Designing a minibinder for a MIP18 family-like protein

The target is a MIP18 family-like domain-containing protein from Sulfolobales.

Target sequence: MNKEEWKKSIIEGLKEVYDPEIPISIVDLGLIYDLKISDDGEVYIRVGATTPACPVTEDIAYTVEQVIKERVPAKKINVDLDLETQWTPLMMTKEGREEFKRKYGYDIVQQWAETYGIELNENKS

Starting binder: GLSDAEVRALVERLARRRAASGNKHSESILLYLYAPEFIDLSDEDIERALREFHRSLGGDPDDIDPATIEAFLRYVRKLRELRRRAQ

Computed backbone of the complex, before any changes:
């Protein structure tokens, strides 16, 4: 088993899992906080949510589990919901920021930088 | 504290931003996307604004789940801390 190939396949699949509040993939929203694959084929993933109060987190966790099952022959899948890490739009990938602009017609990252005073290049890489 | 007019102005800005998105943002996510507007407000003024925004969308301002208010206040506090560390 090649762990790097498994991780790549899982991430490709998760690009089709969308946040119900912001219909951009959980990958491009920056909500995948950890992904680990053991030597015996167990998969651990830690995912967040865009809002800390009353998210539809069980639906997302179930969907993430099903995507992993479809992508790799995992022995066991443990999906951990991290509601302690506070999501902000600054966590989006470059692709997520571009998709947000296309869908909504404005650049939320730019607005946060202007209103909040944080330099935009901190989100590079 | 904010006057009633200042609260209404903030709520109107949120409503315009929701309309500009084609009304695609839920009430909840819009608050989080525009949370920096609240960063310098007192907790009391934030709660006033949340209730007025809920009312402006046709909701009952007395019917907001207290946990929803508390979660948003925690979010704003974390944003204040993040700003302090960035400075």
């Amino acid at each position: 088993m090649n762990k790097e190939e498994w991780k790549k396949s899982i991430i490709e699949g998760l690009k089709e899992v969308y946040d119900p509040e912001i219909p951009i993939s959980i990958v491009d929203l920056g909500l995948i906080y950890d992904l680990k694959i053991s030597d015996d084929g167990e998969v651990y993933i830690r995912v967040g949510a865009t809002t800390p109060a009353c998210p539809v987190t069980e639906d997302i966790a179930y969907t993430v589990e099903q995507v992993i099952k479809e992508r790799v022959p995992a022995k066991k899948i443990n999906v951990d919901l991290d509601l302690e890490t506070q999501w902000t739009p600054l966590m989006m990938t470059k692709e997520g920021r571009e998709e947000f602009k296309r869908k909504y017609g404005y650049d939320i990252v730019q607005q946060w930088a202007e209103t909040y005073g944080i330099e935009l290049n901190e989100n590079k890489s | 504290g904010l006057s009633d007019a200042e609260v209404r102005a903030l709520v109107e800005r949120l409503a315009r931003r929701r309309a500009a998105s084609g009304n695609k943002h839920s009430e909840s996510i819009l608050l989080y996307l525009y949370a920096p507007e609240f960063i310098d407000l007192s907790d009391e003024d934030i709660e006033r604004a949340l209730r007025e925004f809920h009312r402006s969308l046709g909701g009952d301002p007395d019917d907001i789940d207290p946990a929803t208010i508390e979660a948003f206040l925690r979010y704003v506090r974390k944003l204040r801390e993040l700003r302090r560390r960035a400075q």

Nothing here is measured in a lab: structures and outcomes alike are computer predictions.

Step 1. The edit is threonine in place of Arg17, a residue in the binder's helix 1 that grazes target Gln111. Predicted affinity is far lower, so arginine stays. The variant has no reliable placement, and that faint contact does not explain so large a loss.

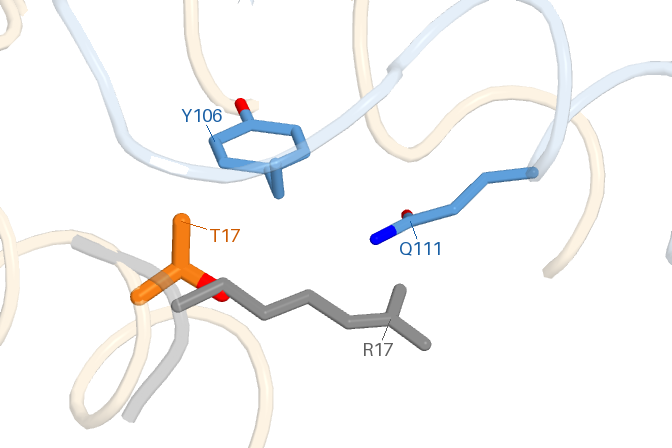
Threonine (orange) in place of Arg17 (gray), overlaid on the earlier pose, with target Tyr106 and Gln111 (blue). Here and below, any dashes link polar atoms that lie close in one sampled model; the text follows the consensus of the predictions, so the two can differ.

Step 2. Helix 2 receives phenylalanine in place of Leu33, which nestles against target Trp87, Phe100 and Ile108 and has a backbone hydrogen bond to Trp112. This is a much poorer predicted binder. Its position is uncertain, but a rigid ring may be too bulky for this hydrophobic pocket.

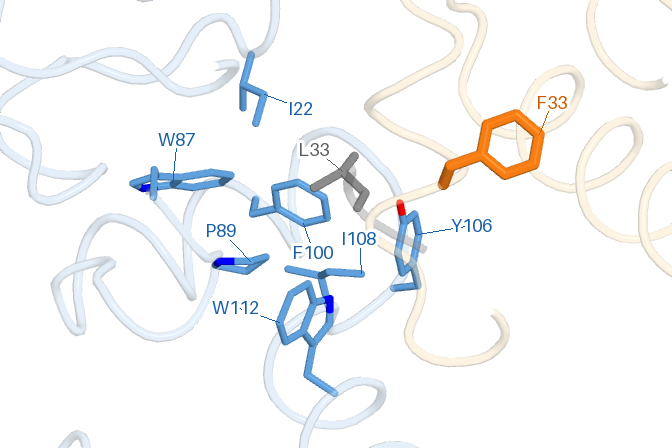
Phenylalanine in place of Leu33, overlaid on the earlier pose, with target Trp87, Phe100 and Ile108.

Step 3. Next comes arginine in place of Leu82, which rests on target Tyr116 from helix 4. The edit is expected to hurt. No dependable complex emerges; a charged side chain may cover the aromatic ring less well than leucine.

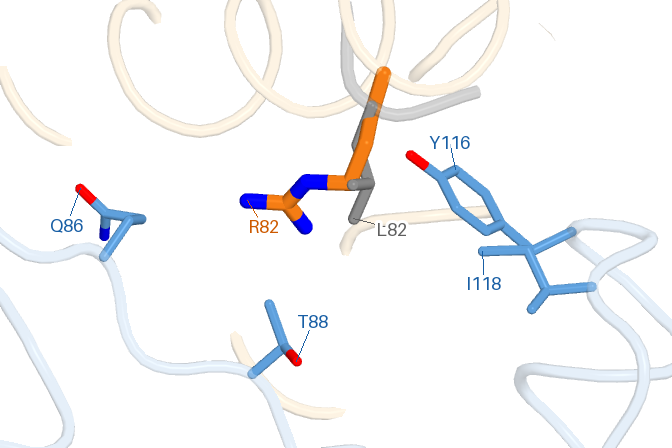
Arginine in place of Leu82, overlaid on the earlier pose, with target Tyr116.

Step 4. Phenylalanine goes in place of Leu79, a helix 4 residue lying against target Trp112 and Tyr116. The predicted effect is strongly negative, leaving the starting binder as the best design so far. The new contacts are unclear, though another ring could crowd these two.

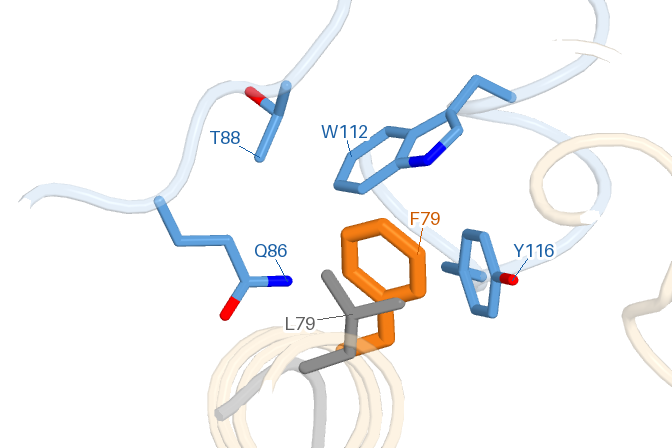
Phenylalanine in place of Leu79, with target Trp112 and Tyr116.

Step 5. Helix 2 takes methionine in place of Tyr34, which touches target Tyr106 and Ile108 and hydrogen-bonds to the former. Predicted affinity is higher, and the edit is carried forward. Met34 only brushes target Gln111, but binder Arg17 now lies against target Tyr106. The slimmer, flexible side chain may give arginine room to settle there.

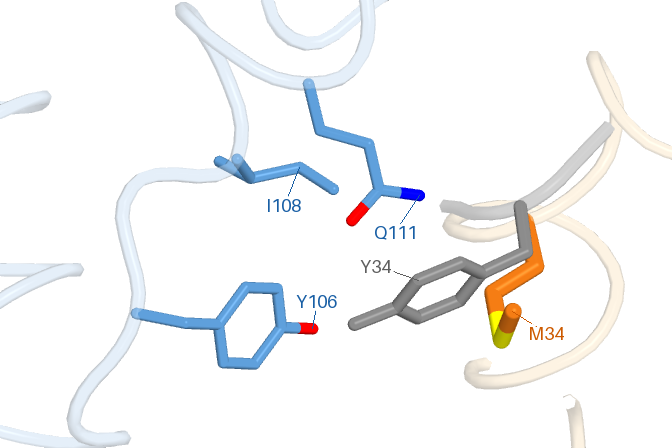
Methionine in place of Tyr34, with target Tyr106, Ile108 and Gln111.

Step 6. The edit is glutamine in place of Tyr75, which reaches from helix 4 to target Gln86 and Trp112 and hydrogen-bonds to the backbone of Trp87. By the model, the variant is far less likely to bind. It cannot be placed with confidence. Glutamine can form hydrogen bonds, but probably lacks the reach and shape needed here.

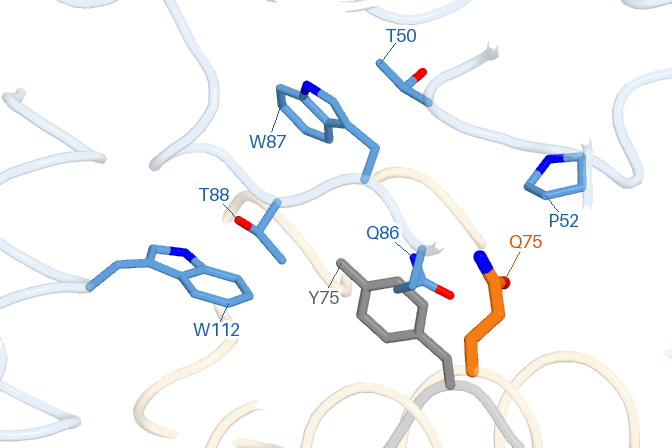
Glutamine in place of Tyr75, with target Gln86, Trp87 and Trp112.

Step 7. Two edits come together: aspartate in place of Ser26, a loop residue hydrogen-bonded to target Glu21, and tyrosine in place of Pro36, which meets target Trp112 and Thr115 from helix 2. The pair is expected to hurt badly. No trustworthy structure results. Repulsion between acids or crowding by the ring could be responsible, but the two cannot be separated.

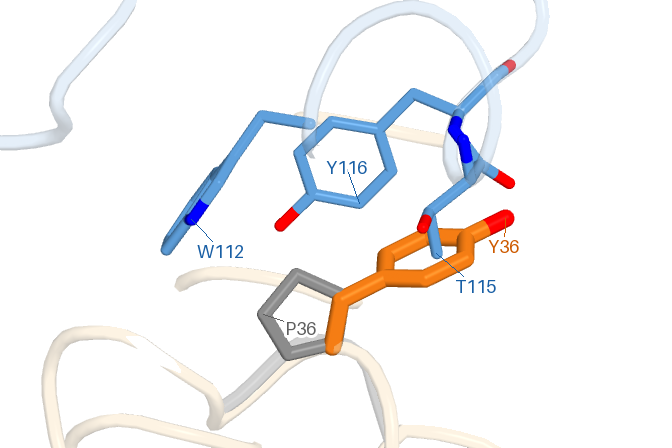
Tyrosine in place of Pro36, overlaid on the earlier pose, with target Trp112 and Thr115.

Step 8. Helix 2 gets phenylalanine in place of Tyr32, which leans on target Thr51 and Pro52. Predicted affinity is much lower. The binding geometry is unresolved, and the old contacts do not explain why removing just a hydroxyl matters so much.

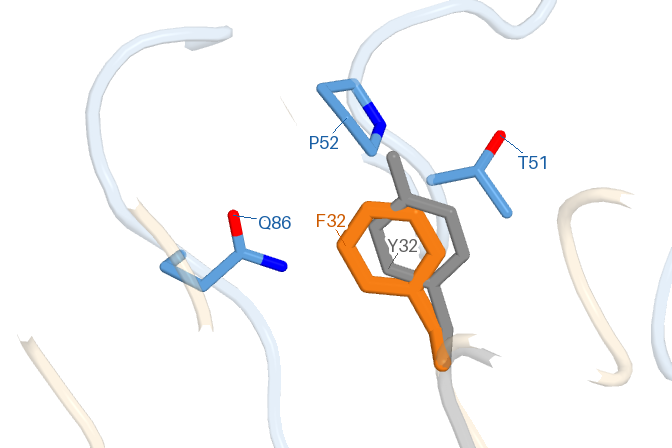
Phenylalanine in place of Tyr32, with target Thr51 and Pro52.

Step 9. Arginine goes in place of Lys78, which sits against target Gln86 from helix 4. The predicted effect is about neutral, so lysine stays. Arginine makes the same contact, as seems reasonable for another long, positive side chain.

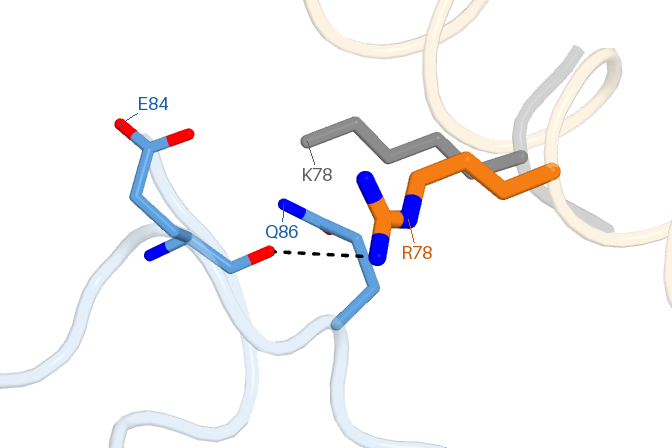
Arginine in place of Lys78, with target Glu84 and Gln86.

Step 10. The edit is alanine in place of Ile29, a helix 2 residue touching target Glu21 and Ile22. Predicted affinity is essentially unchanged, and isoleucine is retained. Alanine only skims those residues and Thr51, but binder His25 gains contact with target Phe100, and binder Leu33 with target Ile22. These neighbours may make up the loss.

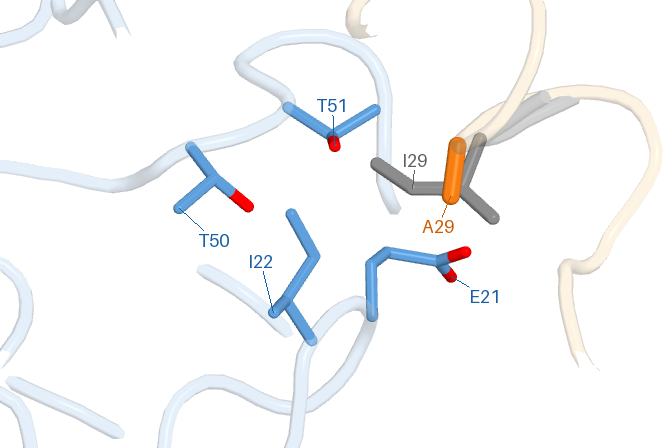
Alanine in place of Ile29, with target Glu21, Ile22 and Thr51.

Step 11. Alanine in place of Leu33 is paired with tryptophan in place of Tyr75. The leucine occupies the target's Trp87, Phe100 and Ile108 pocket, while the tyrosine meets its Gln86, Trp112 and Trp87 backbone. The result is a far poorer predicted binder. With no clear pose, an underfilled pocket and an oversized ring both remain possible causes.

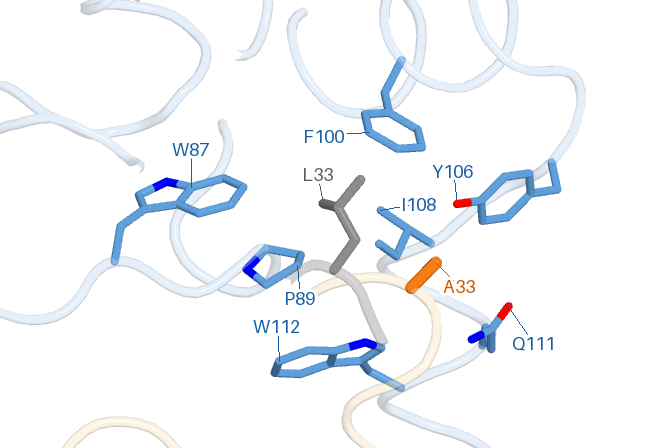
Alanine in place of Leu33, with target Trp87, Phe100 and Ile108.

Step 12. The same pocket is offered histidine in place of Leu33. The predicted effect is sharply negative. The complex is again uncertain, but since both histidine and phenylalanine fare badly, the pocket seems to prefer a branched, nonpolar side chain to a ring.

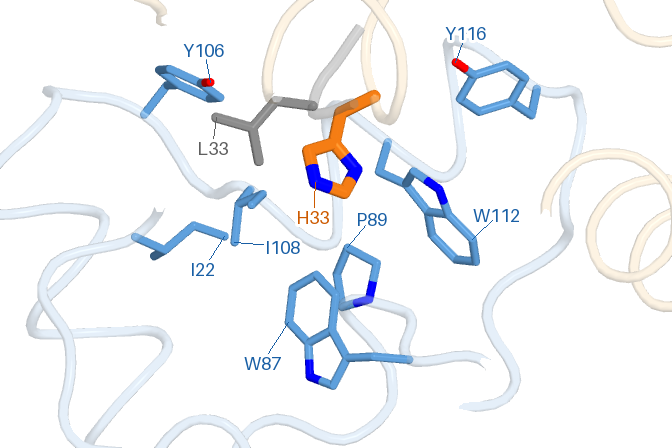
Histidine in place of Leu33, with target Trp87, Ile108 and Trp112.

Step 13. Valine in place of Ala35, on helix 2, accompanies phenylalanine in place of Tyr75. Both old residues touch target Trp112, and the tyrosine also engages Gln86 and the Trp87 backbone. Binding is much less likely, by the model. No firm placement shows whether valine's bulk, the missing hydroxyl or both are to blame.

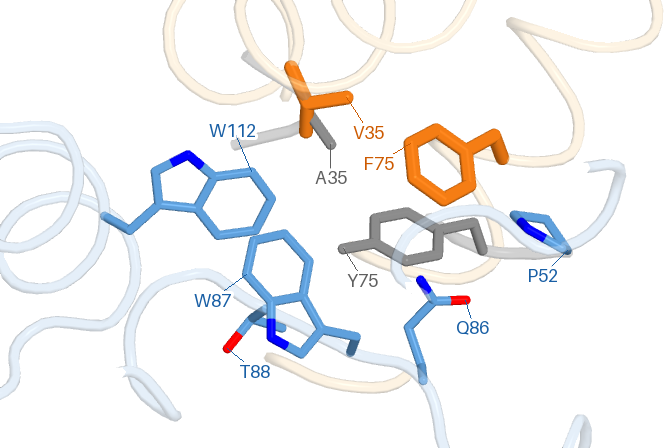
Valine in place of Ala35 and phenylalanine in place of Tyr75, with target Trp87 and Trp112.

Step 14. Arginine goes in place of Ser28, a helix 2 residue without a consistent target contact, and in place of Lys78, which touches target Gln86. This is a better predicted binder, and both edits join Met34 in the best design so far. Arg28 forms a salt bridge with target Glu21 and a hydrogen bond to Thr51, while Arg78 adds a hydrogen bond to target Gln86. Since Arg78 alone is neutral in step 9, the gain probably depends on Arg28, whose length and charge suit the acidic loop residue.

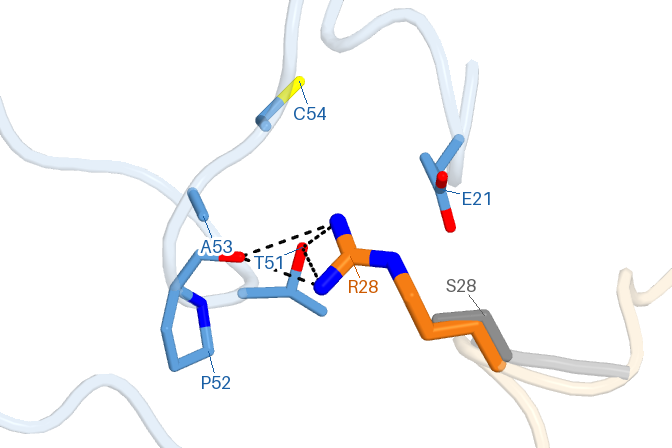
Arginine in place of Ser28, with target Glu21 and Thr51.

Step 15. Glutamine in place of Tyr75 is tried on this updated design, where tyrosine still contacts target Gln86, Trp112 and the Trp87 backbone. Once more, predicted affinity is far lower. No reliable pose appears, suggesting that the added arginines cannot compensate for losing this tyrosine.

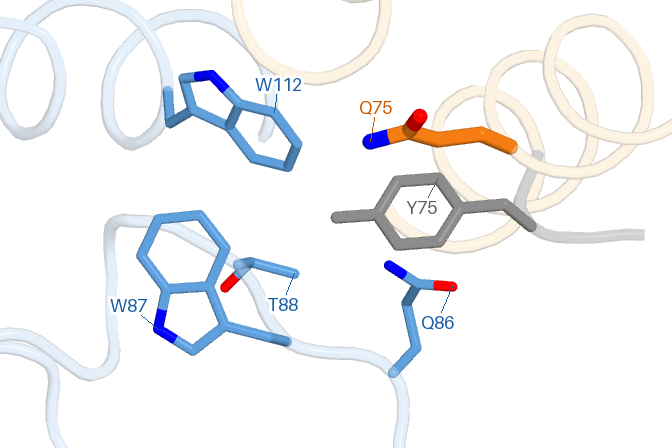
Glutamine in place of Tyr75, with target Gln86, Trp87, Thr88 and Trp112.

Step 16. Helix 2 receives glycine in place of Ala35, which presses on target Trp112. The predicted effect is positive, making this the best design so far. Gly35 hardly reaches that tryptophan, and binder Tyr75 loses its hydrogen bond to the target's Trp87 backbone, so that bond appears dispensable here. These losses do not explain the gain, although removing a methyl group might relieve a tight fit.

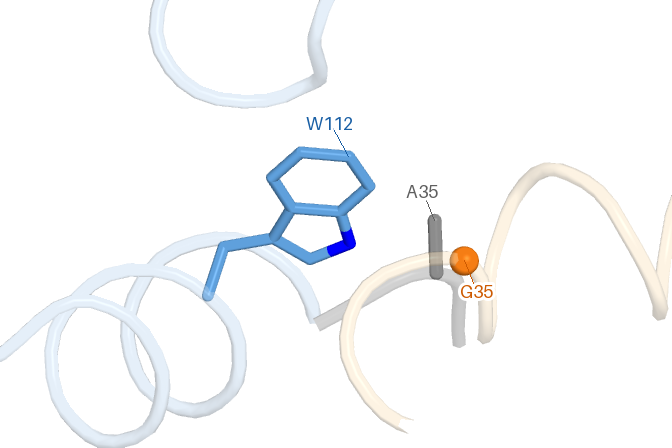
Glycine in place of Ala35, with target Trp112.

Step 17. Lysine goes in place of both His25 and Arg28. The loop histidine touches target Phe100, Tyr104 and Tyr106, hydrogen-bonding to the last; the arginine pairs with target Glu21 and hydrogen-bonds to Thr51 and the Pro52 backbone. Together the edits are expected to hurt greatly, and neither is kept. Lys25 retains only target Tyr104, and Lys28 just grazes target Ala53. Binder Arg17 and Lys24 also lose contacts, while Leu33, Leu79 and Leu82 gain some. Lysine presumably mimics neither a flat ring nor arginine's forked tip, but each edit's share is unknown.

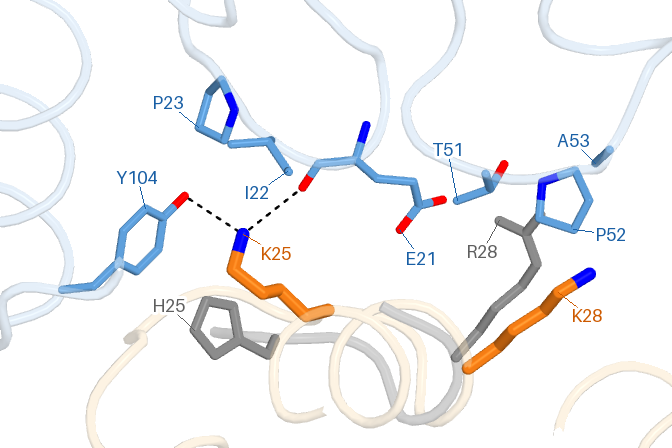
Lysine in place of His25 and Arg28, with target Glu21, Thr51, Ala53 and Tyr104.

The best design overall comes from step 16. With Arg28, Met34, Gly35 and Arg78, it is a far better predicted binder than the start, and its interface is modelled confidently.

Final binder: GLSDAEVRALVERLARRRAASGNKHSERILLYLMGPEFIDLSDEDIERALREFHRSLGGDPDDIDPATIEAFLRYVRRLRELRRRAQ

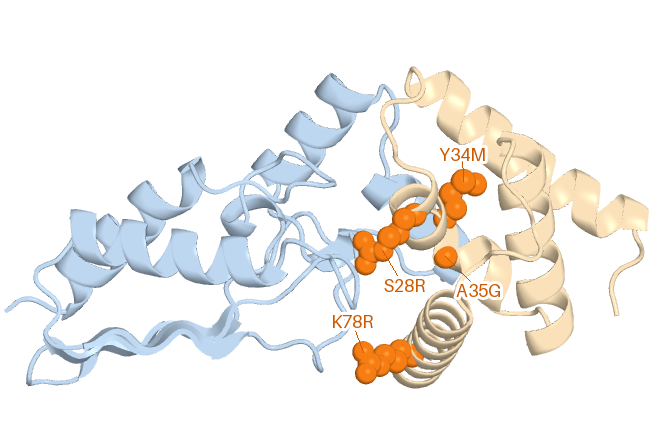
The final complex, with the target pale blue, the binder pale orange and side chains that differ from the start as orange spheres.

Against this target, the predictions favor a closely fitted nonpolar core: binder Leu33 against target Phe100 and Ile108, binder Leu79 on target Trp112, and leucine over arginine at binder position 82. They also favor tyrosines at binder positions 32 and 75, facing target Pro52 and Gln86 respectively. Around these, they favor arginine at binder position 17 by target Tyr106 and at position 28 by target Glu21, possibly supported by binder His25 on the target's aromatic patch.

Elsewhere on the binder, methionine is preferred to tyrosine at 34 and glycine to alanine at 35, while 29 tolerates alanine and 78 accepts lysine or arginine. The predictions argue against rings at 33, phenylalanine at 32 or 79, threonine at 17, glutamine at 75, and lysines at 25 and 28 together.